Side-chain mutations in a minibinder against a bacterial response regulator

The target is a response regulator from a bacterial two-component signalling system.

Target sequence: MVKQRKGVTILIADDDEDDRLLLKEALEENALSHTLHFVEDGEELMNYLHRQGKYADLSEVALPNLILLDLNMPRKDGREALQEIKADPQLRRIPVVVLTTSQAEEDIEQSYDLGVSSFITKPVTFESLVQLMKTLGEYWFEIVELPTKR

The starting design is an 89-residue helical minibinder: SKKSAYSLIFVLLIYAFLAPPSDPKEAIRTMEQAIKVVKDTPGDSDKERREKKEILMLMYFILAMMALVNGDYELYEKSMREYEETKNQ

Modelled complex:
């Protein structure tokens, strides 16, 4: 049997070890084929994206399909990492969703097109999940062509 | 825990909406998994139960639209029934 689900890679930049472990275990328990990779700070994130340091051997591995970026990481500011990603022609095509606990950071990137950054508050309640769904649904309906024409 | 449930739901939703359009069946499967996690996550107050109802209605509606885009009319009808049943709770 060949295990060849060459999957979508979601890169998560989050310094909370407990969140990373719980999410990894939850995905494994649900038999999901998604590939998650975690980095702990902005310097590690940029090393991963540039295939540098301990990631040098990944030159043949595709770049992530999506980056979830927590701005509140130690060492290299997530805002600095975001600016570097958007300045690089190869990296700026990767969708980046910025995770924040504060609306005050939402003004880092306000213009949005397919594949650019967006601000989303980490959901910790059903209310925040409702707001997340409304935001994602609005985006989805703008790009999806429904099959019915009248 | 609720914390881990919310984190899982969040990742599933992000993936479902941002997955490559060439695999709409994967988006559908992921949304179905997110719905299951939401249903299994308790709402402990009247406010939380109302909010849970609202999120489930939104998720079933989006699932129905995903089914429609994929041409899965059986799933579309089922998802709309679940939407209406949730609305009437």
């Amino acid at each position: 049997m060949v295990k060849q689900r060459k999957g979508v890679t979601i890169l998560i930049a989050d310094d909370d070890e407990d969140d990373r472990l719980l999410l990894k275990e939850a995905l494994e328990e649900n038999a999901l084929s998604h590939t998650l990779h975690f980095v702990e700070d902005g310097e590690e994130l940029m090393n991963y994206l540039h295939r540098q340091g301990k990631y040098a051997d990944l030159s043949e591995v595709a770049l992530p399909n999506l980056i979830l970026l927590d701005l509140n990481m130690p060492r290299k500011d997530g805002r600095e990492a975001l600016q570097e990603i958007k300045a690089d022609p190869q990296l700026r095509r990767i969708p980046v969703v910025v995770l924040t606990t504060s609306q005050a950071e939402e003004d880092i990137e306000q213009s949005y097109d397919l594949g650019v950054s967006s601000f989303i508050t980490k959901p910790v309640t059903f209310e925040s999940l409702v707001q997340l769904m409304k935001t994602l649904g609005e985006y989805w309906f703008e790009i999806v062509e429904l099959p019915t024409k009248r | 825990s609720k914390k881990s449930a919310y984190s899982l739901i969040f990742v599933l939703l992000i993936y479902a909406f941002l997955a490559p359009p060439s695999d709409p069946k994967e988006a559908i499967r992921t949304m179905e998994q997110a719905i299951k996690v939401v249903k299994d996550t308790p709402g402990d107050s009247d406010k939380e139960r109302r909010e849970k109802k609202e999120i489930l209605m939104l998720m079933y509606f989006i699932l129905a639209m995903m089914a429609l885009v994929n041409g899965d009319y059986e799933l579309y009808e089922k998802s709309m029934r679940e939407y209406e049943e949730t609305k009437n709770q």

The site is a broad, mostly hydrophobic surface with charged edges. Binder helix 1 lies across target strands and helices, helix 2 sits near target Leu32, and helix 3 follows the helical stretch from target Phe126 to Phe141. Every structure and every verdict on binding here comes from computation, and none is measured.

Q: What does Val69→Gly do in binder helix 3?

A: Predicted binding is about the same as for the start, which remains the running best. Valine rests against target Trp140, while glycine has no side chain and keeps no stable contact. This small hydrophobic contact appears dispensable.

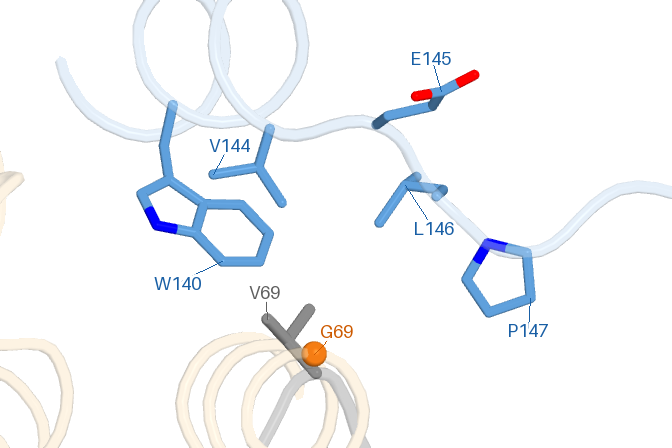
Val69→Gly, with the old side chain in gray, the new residue in orange and target residues, including Trp140 and Leu146, in blue. Only one of the repeated predictions is pictured each time, with dashes for its possible hydrogen bonds; the description keeps to bonds found in a majority of the models.

Q: How does Tyr15→Ser fare in helix 1?

A: It comes out level in the prediction and is not kept. The tyrosine ring lies against target Val8, Ile10 and His34, whereas serine makes a backbone hydrogen bond to His34. That bond may offset some of the lost packing.

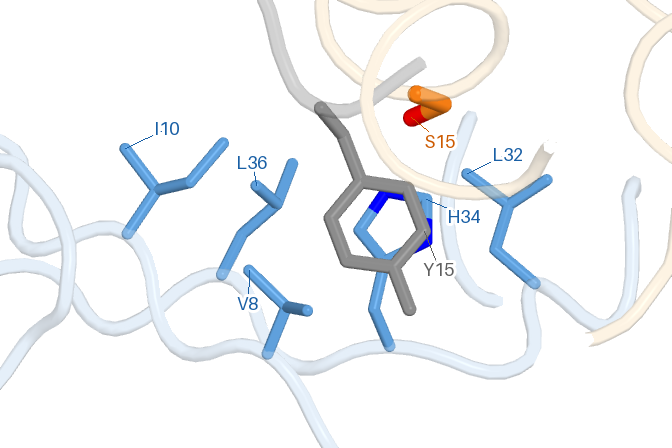
Tyr15→Ser beside target Val8, Ile10 and His34.

Q: What follows from Pro20→Tyr in helix 1?

A: This variant is predicted to bind far better and becomes the running best. Proline has no lasting contact with the target, but tyrosine reaches target Trp140 and Val144, and contacts shift further along helix 1. The ring probably helps by covering this hydrophobic patch, though removing proline may also ease the helical backbone.

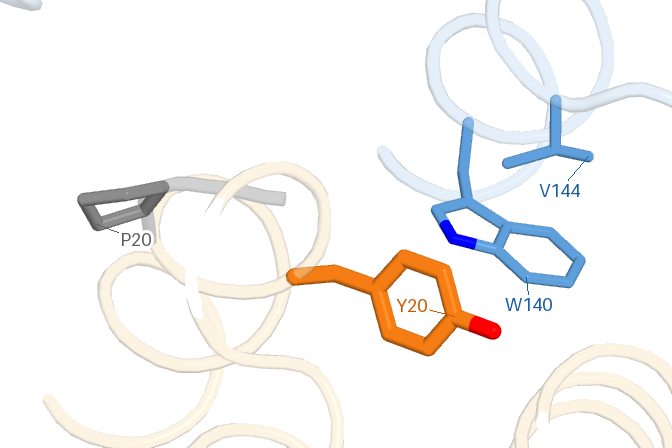
Pro20→Tyr near target Trp140 and Val144, with the old binder laid onto the new pose.

Q: With binder Tyr20 in place, what does Met59→Phe do in helix 3?

A: It comes out far behind in the prediction and is dropped. Methionine contacts target Met133, and with phenylalanine the complex cannot be modelled reliably. A rigid ring may not fit where a flexible chain does, but there is no dependable structure to confirm this.

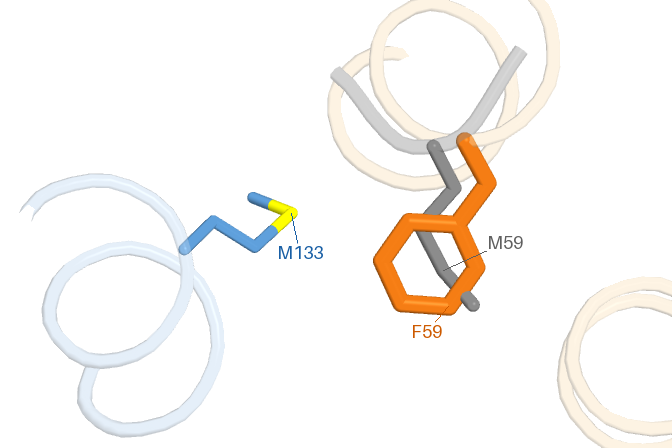
Met59→Phe with target Met133.

Q: What about Glu54→Leu, also in helix 3?

A: The mutation is predicted to impair binding, so glutamate stays. Both side chains touch target Val130, but only glutamate forms a salt bridge with target Lys134. Losing that charge pair is the likely cost, although helix 1 contacts also change.

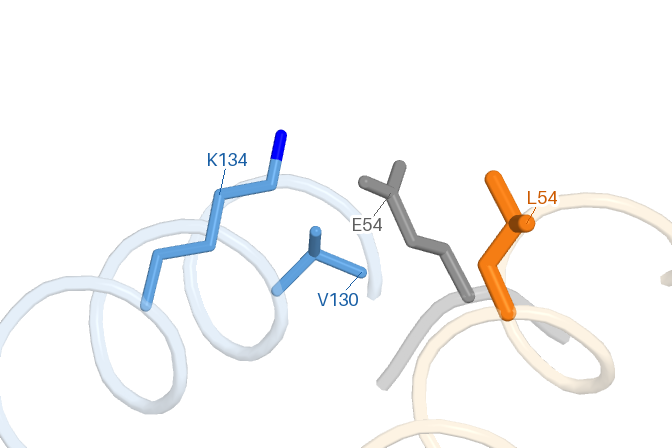
Glu54→Leu beside target Val130 and Lys134.

Q: How does Phe17→His in helix 1 compare with the running best?

A: It is predicted to bind more weakly and is set aside. Phenylalanine spans target Met133, Leu136, Gly137 and Trp140, and histidine retains only Leu136. The smaller, more polar ring seems a poor match for this nonpolar surface.

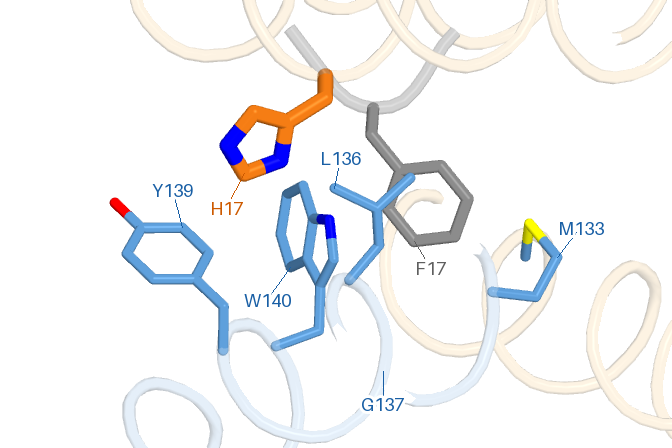
Phe17→His among target Met133, Leu136, Gly137 and Trp140.

Q: What happens with Gln33→Val/Glu51→Asp, in helices 2 and 3?

A: The pair comes out ahead in the prediction, and both mutations join the running best. At binder position 33, a hydrogen bond to target Asn30 gives way to packing against the same residue. Binder Asp51, like the glutamate before it, touches target Phe126 and Glu127 and stays near the latter's negative charge, so repulsion is not clearly relieved. Neither mutation is tried alone, so neither can take the credit.

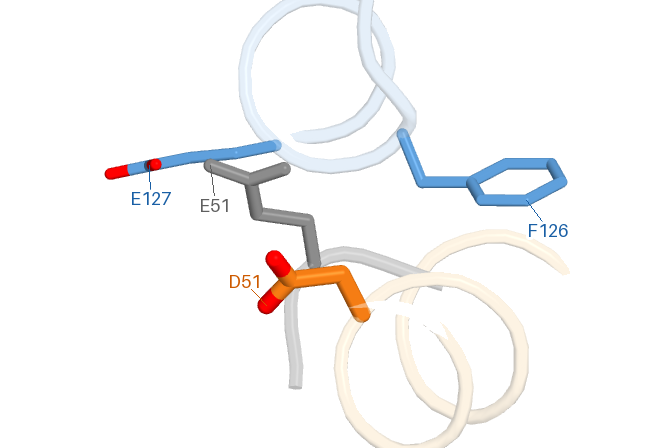
Glu51→Asp beside target Phe126 and Glu127.

Q: What is the effect of Met66→Gly in helix 3?

A: Predicted binding hardly moves, and methionine is retained. It lies against target Trp140, which glycine only grazes. Other binder residues, including Phe17 and Met65, also cover that tryptophan, which may explain the tolerance.

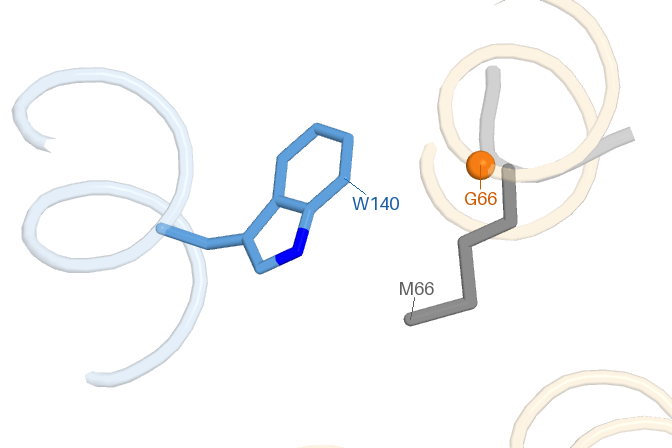
Met66→Gly next to target Trp140.

Q: How does Val38→Trp fare in helix 2?

A: It is computed to be strongly unfavorable and is discarded. Valine just brushes target Phe126, while tryptophan presses against both Phe126 and Leu129. Meanwhile, binder Thr41 loses target Phe126, and binder Lys3 loses its salt bridge to target Asp16. The bulky ring may make its own contacts at the expense of the surrounding fit.

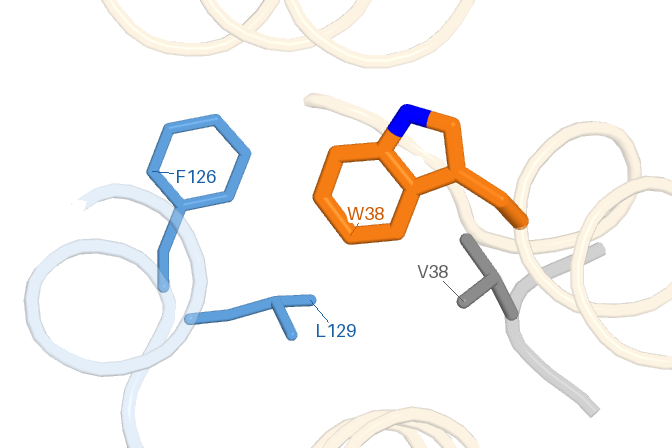
Val38→Trp beside target Phe126 and Leu129.

Q: What does Phe61→Leu do in helix 3?

A: The prediction is essentially unchanged, and so the running best stands. Phenylalanine meets target Phe141, whereas leucine makes no consistent target contact. Binder Ile62 and Met65 also touch Phe141, perhaps making this ring redundant.

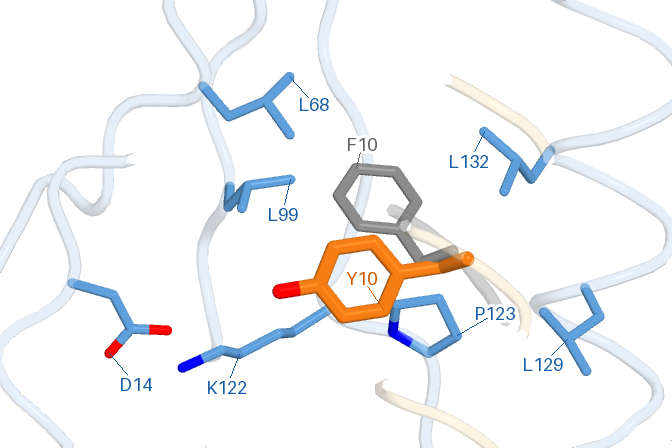
Phe10→Tyr is shown among target Asp14, Leu99, Pro123 and Leu132.

Q: And what of Phe10→Tyr in helix 1, tried just before Phe61→Leu on the same running best?

A: It is predicted to bind worse and is not kept. Both rings contact target Leu99, Pro123 and Leu132, but tyrosine loses Ile120. Its added hydroxyl is probably hard to accommodate in this largely hydrophobic pocket.

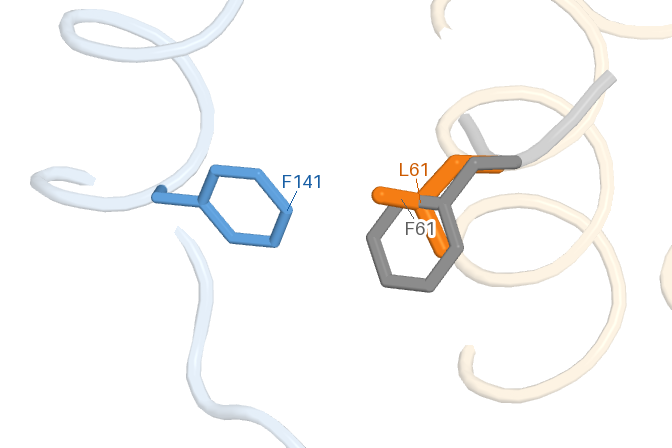
Phe61→Leu is shown next to target Phe141.

Q: What comes of Ile9→Trp in helix 1?

A: Predicted binding is far worse, so isoleucine stays. It sits against target Leu129, and the tryptophan variant yields no trustworthy model of the complex. Lack of room for the large ring is a plausible but unconfirmed cause.

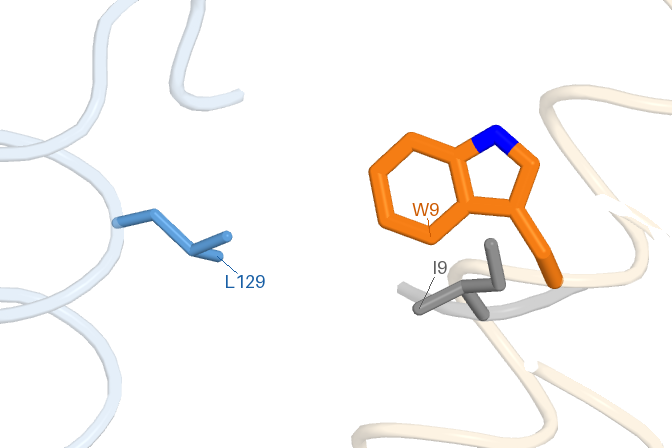
Ile9→Trp with target Leu129.

Q: How does Tyr6→Ile compare, near the beginning of helix 1?

A: It comes out behind in the prediction and is dropped. Isoleucine keeps tyrosine's contacts with target Val124, Thr125, Phe126 and Leu129 and adds Pro123, so local contacts do not explain the result. Binder Phe17 loses target Met133 and Gly137, hinting that the β-branched side chain shifts how the helix sits.

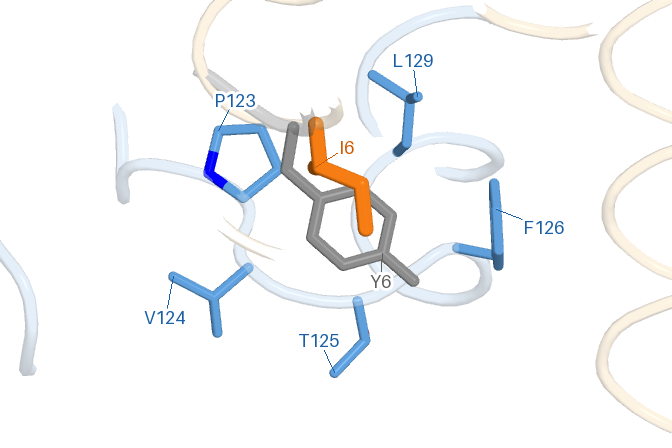
Tyr6→Ile beside target Pro123, Val124, Phe126 and Leu129.

Q: What does Leu8→Lys do in helix 1?

A: It is computed to be roughly neutral and is not carried forward. Leucine touches target Leu23 and Ala26, while lysine forms a salt bridge with target Glu29. The charge pair may balance the lost hydrophobic contact, though neighboring contacts rearrange too.

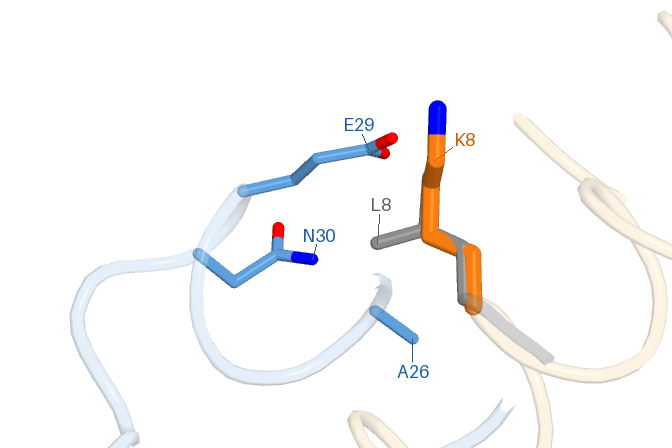
Leu8→Lys near target Ala26, Glu29 and Asn30, with the old binder laid onto the new pose.

Q: What follows from Ser7→Phe in helix 1?

A: The variant is predicted to bind more tightly and becomes the running best. Serine hydrogen-bonds to target Asp19. Phenylalanine instead nestles among target Ile12, Leu23, Phe38 and Leu99, also touching Asp14, Asp19 and Lys122. Filling this hydrophobic hollow apparently outweighs the lost hydrogen bond.

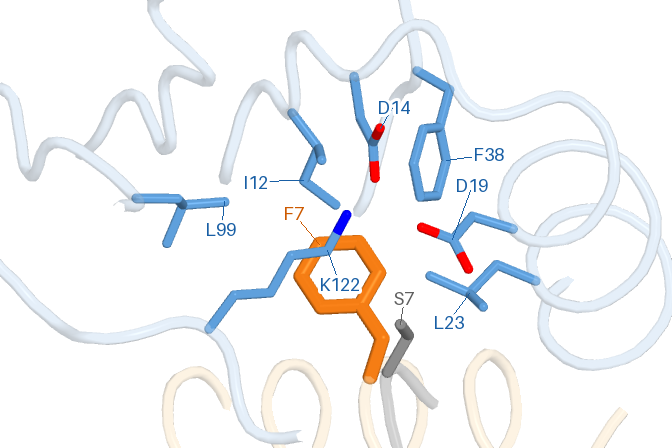
Ser7→Phe among target Ile12, Asp19, Leu23, Phe38 and Leu99.

Q: With binder Phe7 in place, how does Lys52→Trp/Met66→Leu fare in helix 3?

A: Together they are predicted to impair binding greatly, and neither is kept. Lysine lies along target Phe126, but tryptophan finds no stable target partner. Leucine preserves methionine's contact with target Trp140. Elsewhere, binder Phe10 loses target Leu99 and Pro123. Since position 66 tolerates glycine, Trp52 is the likelier cause, but no variant isolates it.

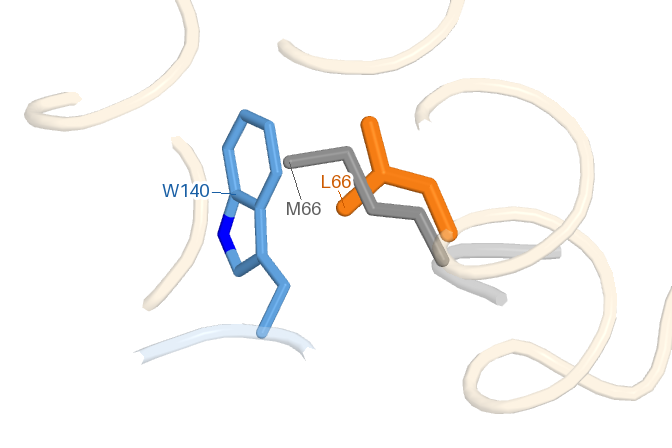
Met66→Leu next to target Trp140.

Q: What is the effect of Tyr6→Leu in helix 1?

A: It comes out about even in the prediction, and tyrosine stays. Leucine keeps the contacts with target Val124, Thr125, Phe126 and Leu129, so a ring seems unnecessary. Binder Lys3 loses its salt bridge to target Asp16 with both leucine and isoleucine here, which suggests that side-chain shape is what separates those variants.

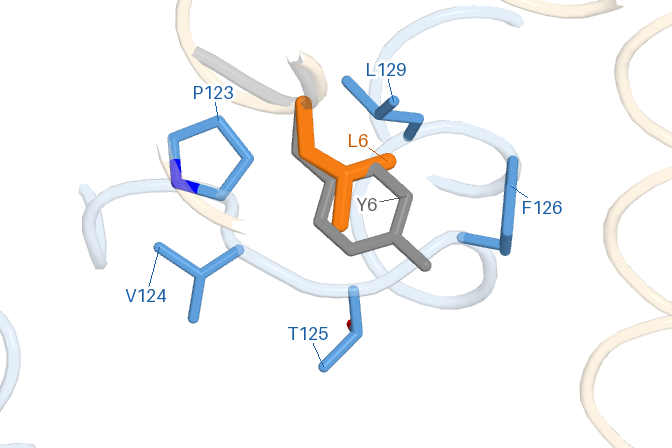
Tyr6→Leu beside target Val124, Thr125, Phe126 and Leu129.

The best design overall carries Ser7→Phe/Pro20→Tyr/Gln33→Val/Glu51→Asp. It is predicted to bind far better than the start, with a confidently modelled interface.

Its sequence: SKKSAYFLIFVLLIYAFLAYPSDPKEAIRTMEVAIKVVKDTPGDSDKERRDKKEILMLMYFILAMMALVNGDYELYEKSMREYEETKNQ

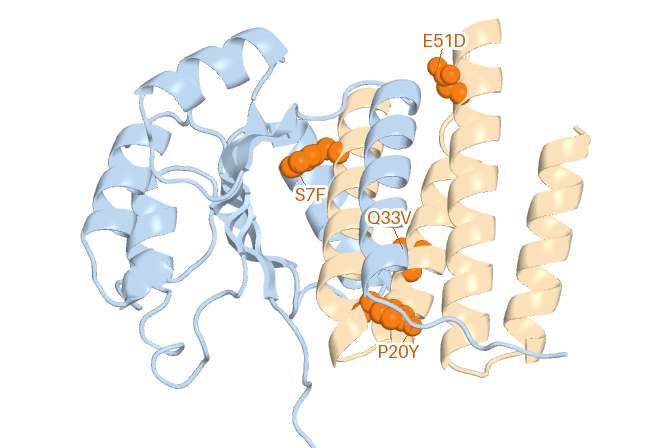
The whole final complex, with the target in pale blue, the binder in pale orange and side chains that differ from the start as orange spheres.

Against this target, the predictions favor a hydrophobic, aromatic-rich helix 1. Binder Phe7 fills the hollow by target Ile12 and Phe38, binder Phe10 sits by target Leu99, and binder Phe17 and Tyr20 meet target Trp140. Position 6 accepts tyrosine or leucine. Beyond helix 1, the predictions favor binder Glu54 opposite target Lys134, and binder Val33 and Asp51 as a pair. Binder positions 8, 15, 61, 66 and 69 each tolerate the single mutation tried there.

The predictions disfavor more polar rings at binder positions 10 and 17, isoleucine at 6, leucine at 54, and bulky aromatics at 9, 38, 59 and possibly 52.